# Side-chain edits at the interface of a minibinder with a Hymenobacter glutamate ligase domain

A tyrosine on a strand, flanked by glutamate-rich helices, marks this site on a glutamate ligase domain-containing protein from Hymenobacter. All structures and binding effects described here came from computational prediction, and none was measured.

Target sequence: MPSGSKTPGRMNSYKFPKFEVIVDYAHNTAGITKFAEFMEATTATRKIGVISGLGDRRDEDTLNFARIAGRIFDEVVLRQNDDLRGKSAEFLREIMERGLRLDKPDLPITYIEDEMESIDYVLESAPEGAVITLLTEDISATLAKLDEFESLVDAAQ

Starting binder sequence: PSKKKLIKLIEYRIKRITSLRKHIRKYIRKLRNSGSEYNRKIYRKQIKNLAVRLAKNAAKAFKLIIALAEAA

Here is the predicted structure of the unmutated complex.
């Protein structure tokens, strides 16, 4: 049984020569708060988050989640879930952008709707020493993409 | 790298190029169909970013293809 409060449950980590990737799919205020504590202790040249809002949350909860995420990351890629649970993609994007920038008005935000493209983007663009966090909807596809990337890094060496 | 590793890297770059072209077409369609200037600004920025990444992946594929030809 895990005993610490340093990481959210269900976290996966990939350590590449250039950067590290953390994968999680829990998207609530308690989980992101514990993750913030973990990330505060983490040394990185840039902390990058690939995140989305969830349509089945109260708007206030989405805003609070985004605010905490904004404090954690030096830049965010805002993606879109396939299942919006009845909310418009534009509406969720607006709440997320507002929350992300409450404490960092100049936080860089890149919008990449497609989850797999958002992952490819950060794998291609992240600087050396970065810690990339993927708060993912499709965990299986995300892990498969990271396994593929690991194989490519091995082939390039 | 071996020929086998070069082929693997080339195949990856081709796959990335194919995906980037698909997404560029999608955002061009969204840009054309949008009535919102705010959304059109986002779509234009997405298209530009995708185009830059397409060019970078194409350049990497070119270098790998040349390396494979020289290894042959």

Helix 2 of the 72-residue binder lay against that tyrosine, target Y111, while helix 1 ran from target E113 to A156. Each variant was built on and compared with the reference, the best design so far. Edited residues belong to the binder, and their contact partners to the target.

## K30R, N39K and I42Y

K30 formed a salt bridge with E113, N39 hydrogen-bonded to E90 and R93, and I42 packed against R93 and Y111. Predicted binding was greatly reduced, and no reliable pose emerged. Tyrosine may have crowded the space beside Y111, or lysine repelled R93.

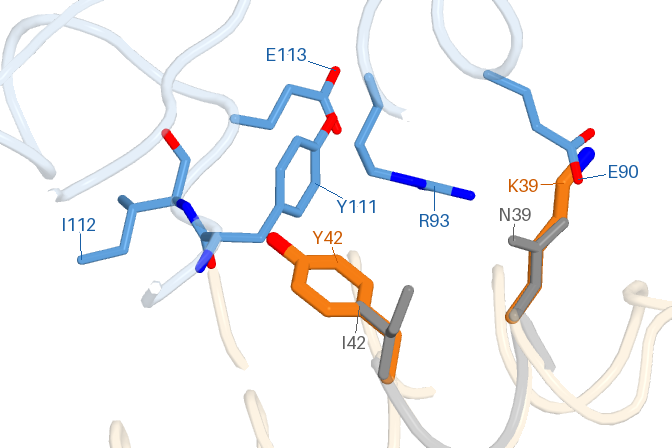
I42Y and N39K on the reference pose near target E90, R93 and Y111, with old side chains gray, new ones orange and target residues blue. These views use one predicted model apiece and draw its polar contacts as dashes; the description keeps to bonds found in a majority of the models.

## Y12F and K15H

Y12 rested on E148 and L152, and K15 paired with E148. Together the edits sharply reduced predicted binding and left the binder's placement uncertain. Histidine, shorter and mostly neutral, probably could not replace the salt bridge, although the missing tyrosine hydroxyl may also have mattered.

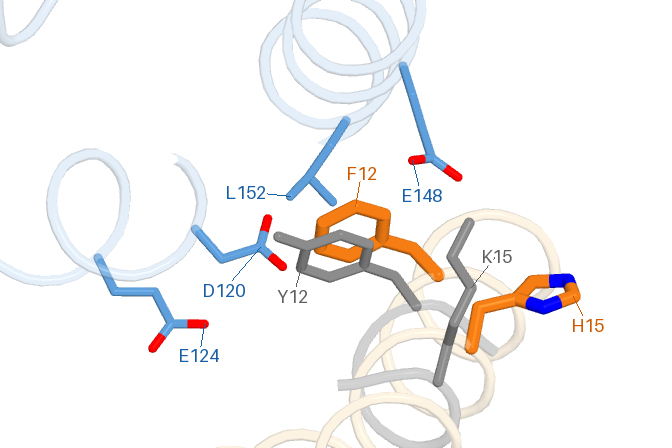
Y12F and K15H with target E124, E148 and L152.

## K30V and Y38L

These edits replaced the lysine paired with E113 and the tyrosine hydrogen-bonded to E97. Predicted binding was much reduced, with no dependable pose. Neither aliphatic side chain could supply the original polar interaction.

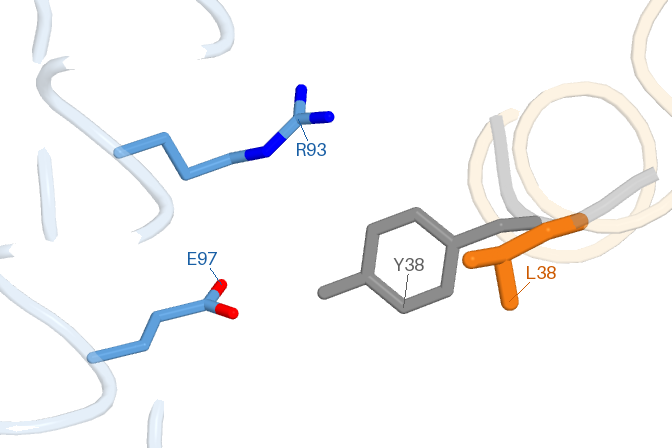
Y38L on the reference pose near target R93 and E97.

## I42V and R53M

I42 touched R93 and Y111, while R53 bridged to E117 and E124 and lay against Y121. Predicted binding was improved, and this variant became the reference. V42 kept the same partners, and M53 retained only Y121, suggesting that packing could suffice there without charge. Elsewhere, binder S36 gained a hydrogen bond to E90, while Y27, Y38 and N39 lost theirs to E113, E97 and E90, respectively.

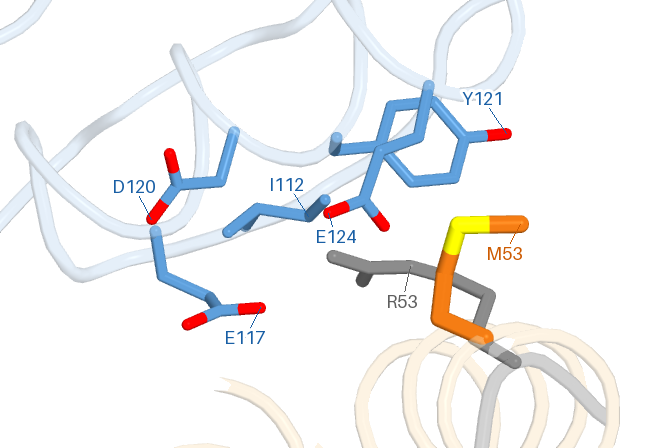
R53M with target E117, Y121 and E124.

## L20M and Y38I

L20 grazed E117, and Y38 now packed against E90 and R93. The pair greatly reduced predicted binding. M20 remained marginal, while I38 kept E90 but lost R93, a modest change that does not readily explain so large a drop.

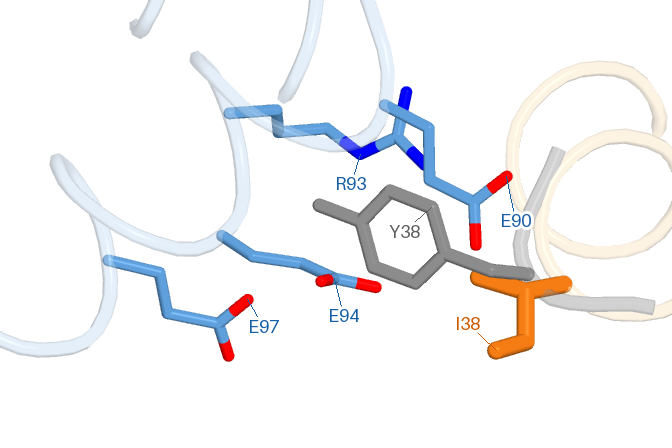
Y38I with target E90, R93, E94 and E97.

## L9V, R13N and N39H

L9 packed against L152 and A156, R13 brushed E124, and N39 touched E90 and hydrogen-bonded to R93. Predicted binding was strongly reduced, and the complex could not be modelled confidently. Valine's shorter reach toward the hydrophobic patch was one possible cause.

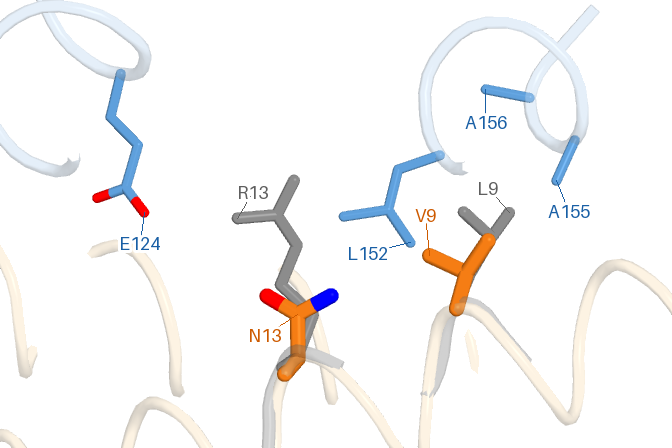
L9V and R13N on the reference pose near target E124, L152 and A156.

## K15R, R16N and Y38R

K15 paired with E148, R16 with E117, D120 and E124, and Y38 lay on E90 and R93. A large reduction in predicted binding followed, without a trustworthy pose. Asparagine probably lacked the length and charge to serve the acidic cluster.

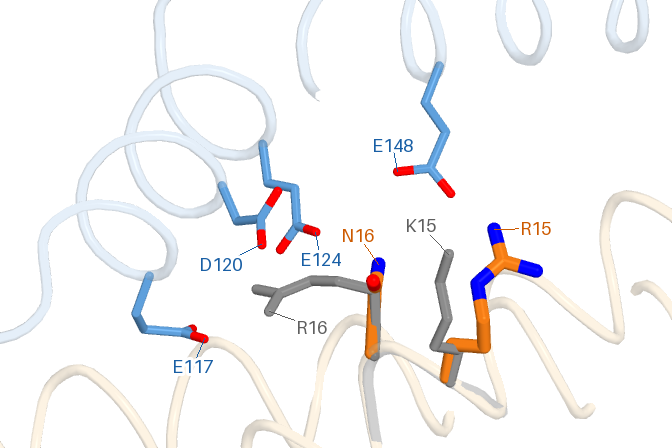
R16N and K15R on the reference pose near target E117, D120, E124 and E148.

## Y38F and L50I

Y38 contacted E90 and R93, and L50 only skimmed E117. Predicted binding was reduced. F38 traded E90 for E94, I50 made no stable contact, and binder S36 and K45 lost E90 and Y111, respectively. A ring without a hydroxyl may have suited this charged surface less well.

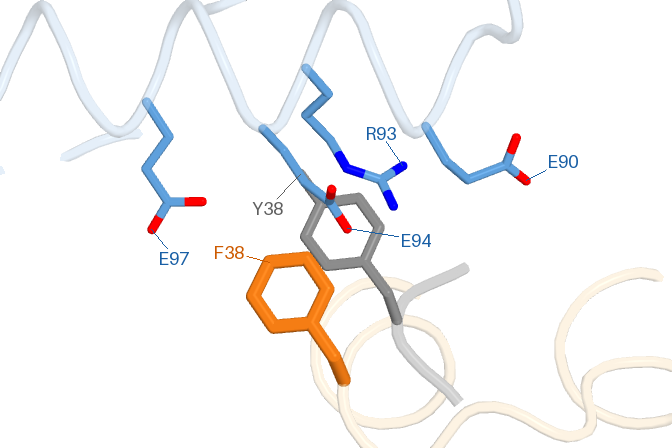
Y38F with target E90, R93 and E94.

## K5N and K45Q

K5 lay against A155, and K45 against Y111. With both replaced, predicted binding was improved, and the edits were carried forward. N5 still touched A155, while Q45 kept its packing and added hydrogen bonds to the backbone of I109 and Y111. An amide, being both donor and acceptor, plausibly suited the exposed strand. Binder Y38 and N39 also regained hydrogen bonds to E97 and E90.

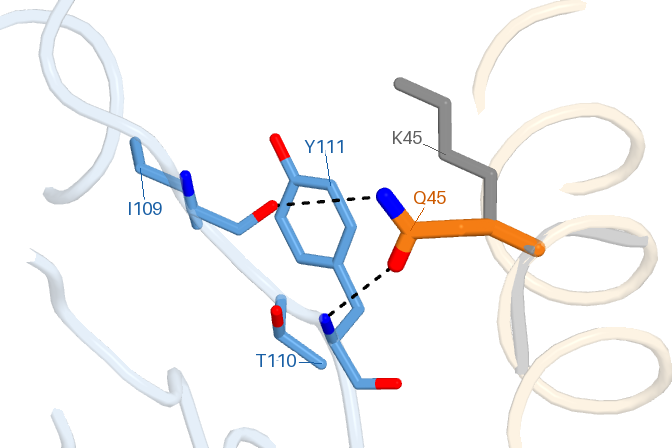
K45Q with target I109, T110 and Y111.

## R13H, Q46R and V52D

R13 now paired with E124, Q46 packed against Y111 and I112 and hydrogen-bonded to the E113 backbone, and V52 had no consistent partner. Predicted binding was greatly reduced, and no pose was credible. Either polar contact may have been lost, and aspartate may have destabilized helix 2.

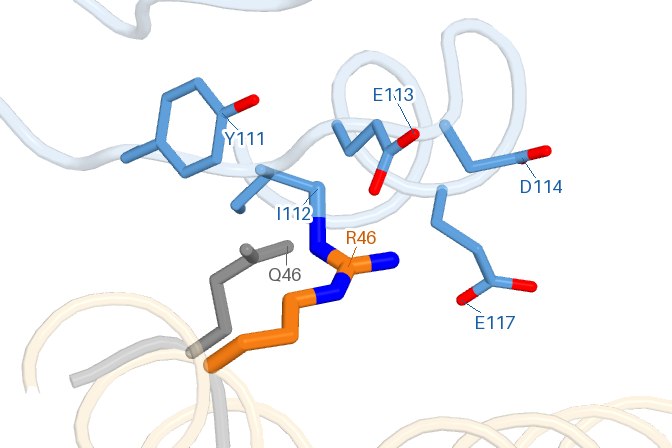
Q46R with target Y111, I112 and E113.

## Q46R and N49V

Q46 held Y111, I112 and the E113 backbone, whereas N49 scarcely reached T110 and Y111. The combination reduced predicted binding. R46 gained a salt bridge to E117 but gave up Y111 and the backbone bond, and V49 packed against Y121. Binder R16 lost its own bridge to E117, so the arginines may have competed.

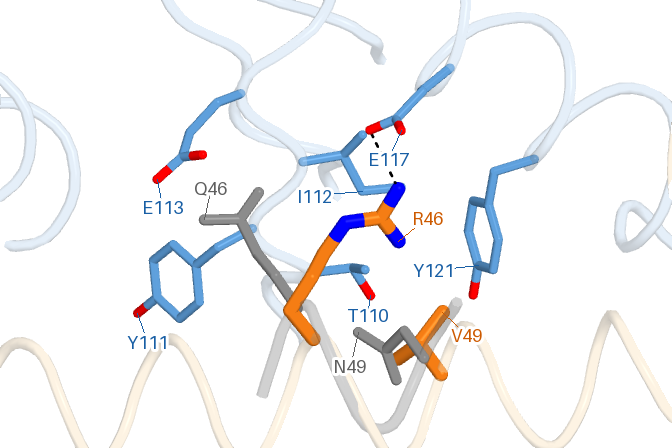
Q46R and N49V with target Y111, E113, E117 and Y121.

## P1M, R16Y and S36R

P1 touched A156, R16 engaged E117, D120 and E124, and the loop residue S36 hydrogen-bonded to E90. Predicted binding was reduced. M1 kept A156, R36 paired with E94, and Y16 merely packed against D120 and E124. New salt bridges, including binder K60 to E124, apparently did not compensate for those of R16.

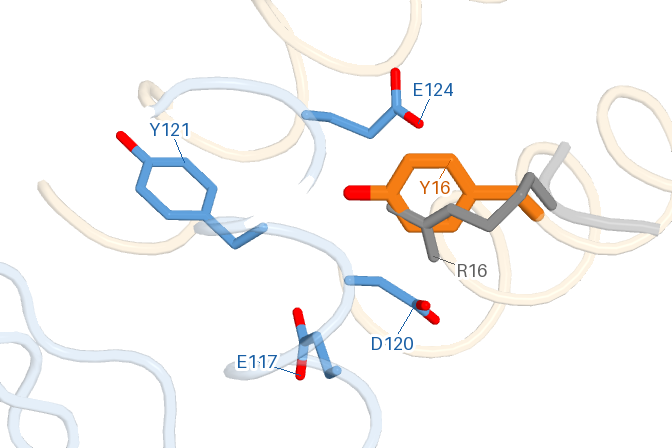
R16Y with target E117, D120 and E124.

## N5I and L20I

N5 rested on A155, and L20 lay at the fringe of E117. Here predicted binding was reduced. I5 retained A155, I20 had no lasting contact, and binder L9 lost A155 and A156. The β-branched side chains may have shifted helix 1.

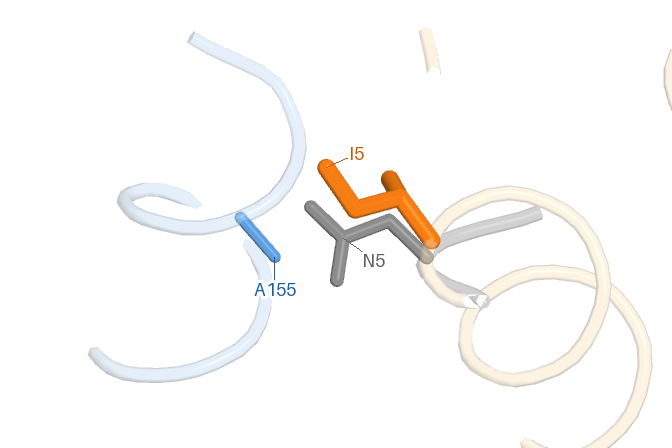
N5I with target A155.

## Y38S, K41R and N49V

Y38 lay across E90, R93 and E94 and hydrogen-bonded to E97, K41 had no regular partner, and N49 lightly touched T110 and Y111. Predicted binding was improved, making this the reference. S38 hydrogen-bonded to R93 and E94, R41 took over E97 with a salt bridge, and V49 packed against T110 and Y121. Serine may have made room for arginine, although no edit was isolated. The recurrence of N49V suggested that Q46R had caused the earlier pair's decline.

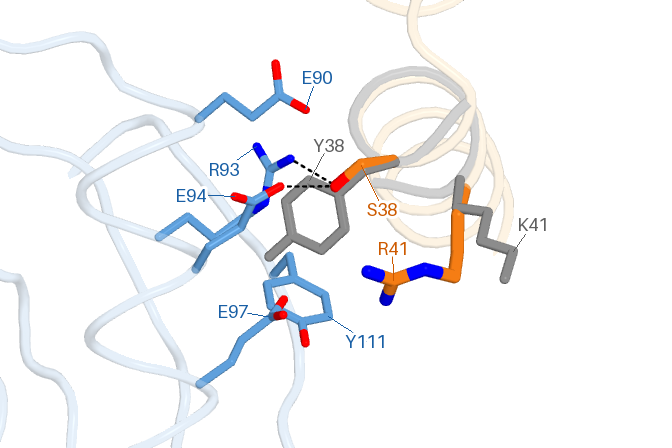
Y38S and K41R with target R93, E94 and E97.

## N39Y, V42D and Q46Y

N39 hydrogen-bonded to R93, V42 packed against R93 and Y111, and Q46 bound the E113 backbone. These edits greatly reduced predicted binding. D42 paired with R93 but left Y111, neither tyrosine kept its predecessor's hydrogen bond, and binder S36 and S38 lost theirs too. A carboxylate was probably a poor substitute for nonpolar packing here.

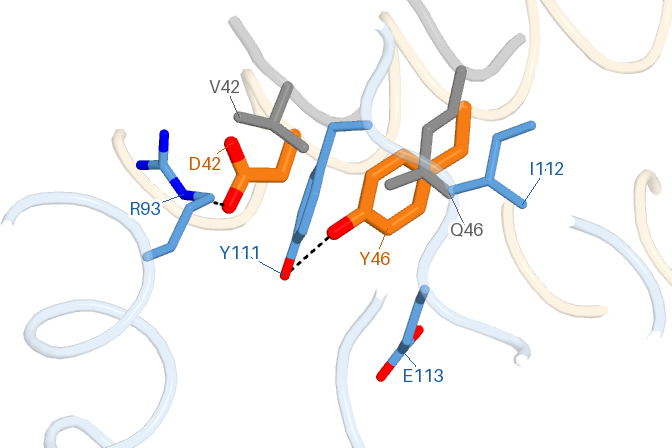
Q46Y and V42D with target R93, Y111 and E113.

## R16K, Y27I and V49Y

R16 bridged E117, D120 and E124, Y27 touched E113, and V49 sat against T110 and Y121. Predicted binding was greatly reduced. The binder adopted a different pose, with K16 and I27 disengaged and Y49 contacting I112, E117 and Y121. The bulky ring may have displaced the binder, or lysine failed to reproduce arginine's branched hydrogen bonding.

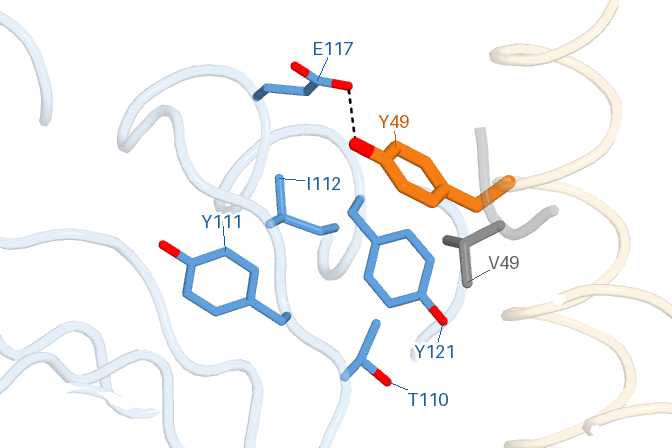
V49Y with target I112, E117 and Y121.

## H23N and Q46R

H23 touched D114 and hydrogen-bonded to E117, while Q46 still held Y111, I112 and the E113 backbone. Predicted binding was steeply reduced, leaving no reliable pose. This agreed with arginine fitting poorly at position 46, though H23N may have contributed.

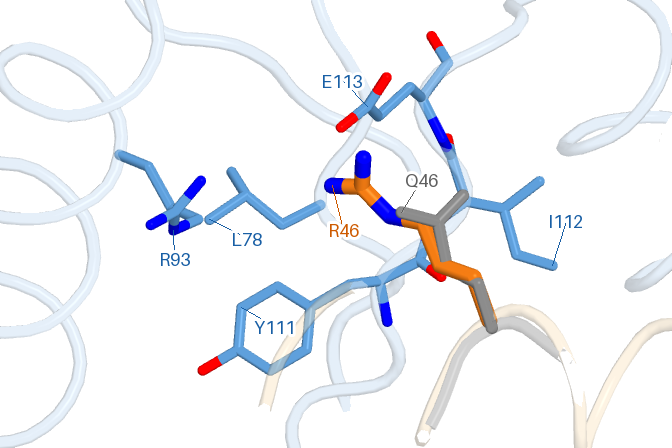
Q46R on the reference pose near target Y111, I112 and E113.

## The resulting design

The best design carried K5N, Y38S, K41R, I42V, K45Q, N49V and R53M. Its predicted binding was greatly improved over the start, and its interface was modelled with confidence.

Final binder sequence: PSKKNLIKLIEYRIKRITSLRKHIRKYIRKLRNSGSESNRRVYRQQIKVLAVMLAKNAAKAFKLIIALAEAA

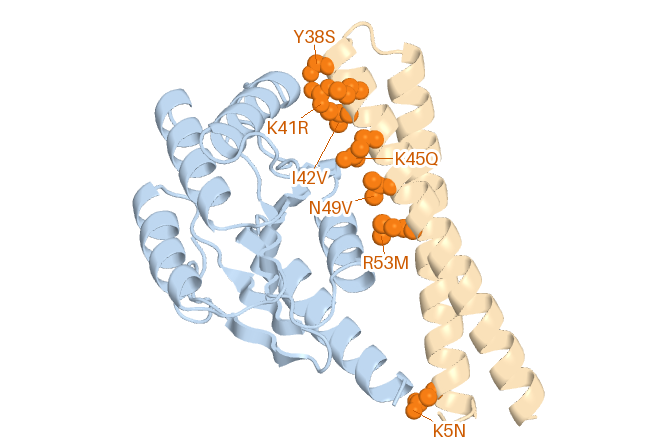
The final complex, with the target pale blue, the binder pale orange and side chains differing from the start as orange spheres.

## What the target wants from a binder

Because edits always came in groups, single-position preferences remain inferences. On helix 1, the predictions favored arginine at 16 facing target E117, D120 and E124, with binder R13, K15 and K30 pairing with E124, E148 and E113. Binder L9 and Y12 covered the patch around target L152.

On helix 2, they favored valine at 42 and 49 and methionine at 53 against target Y111 and Y121, with glutamines at 45 and 46 along the strand. Facing target E90, R93, E94 and E97, they favored small polar residues at 38 and 39 together with arginine at 41.

The predictions argued against replacing binder R16, N39 or Q46, placing wholly nonpolar residues at 38, or introducing aspartate at 42 or tyrosine at 42 or 49. Even on this acidic surface, a new salt bridge was no guarantee of better predicted binding when existing packing or hydrogen bonds were lost with it.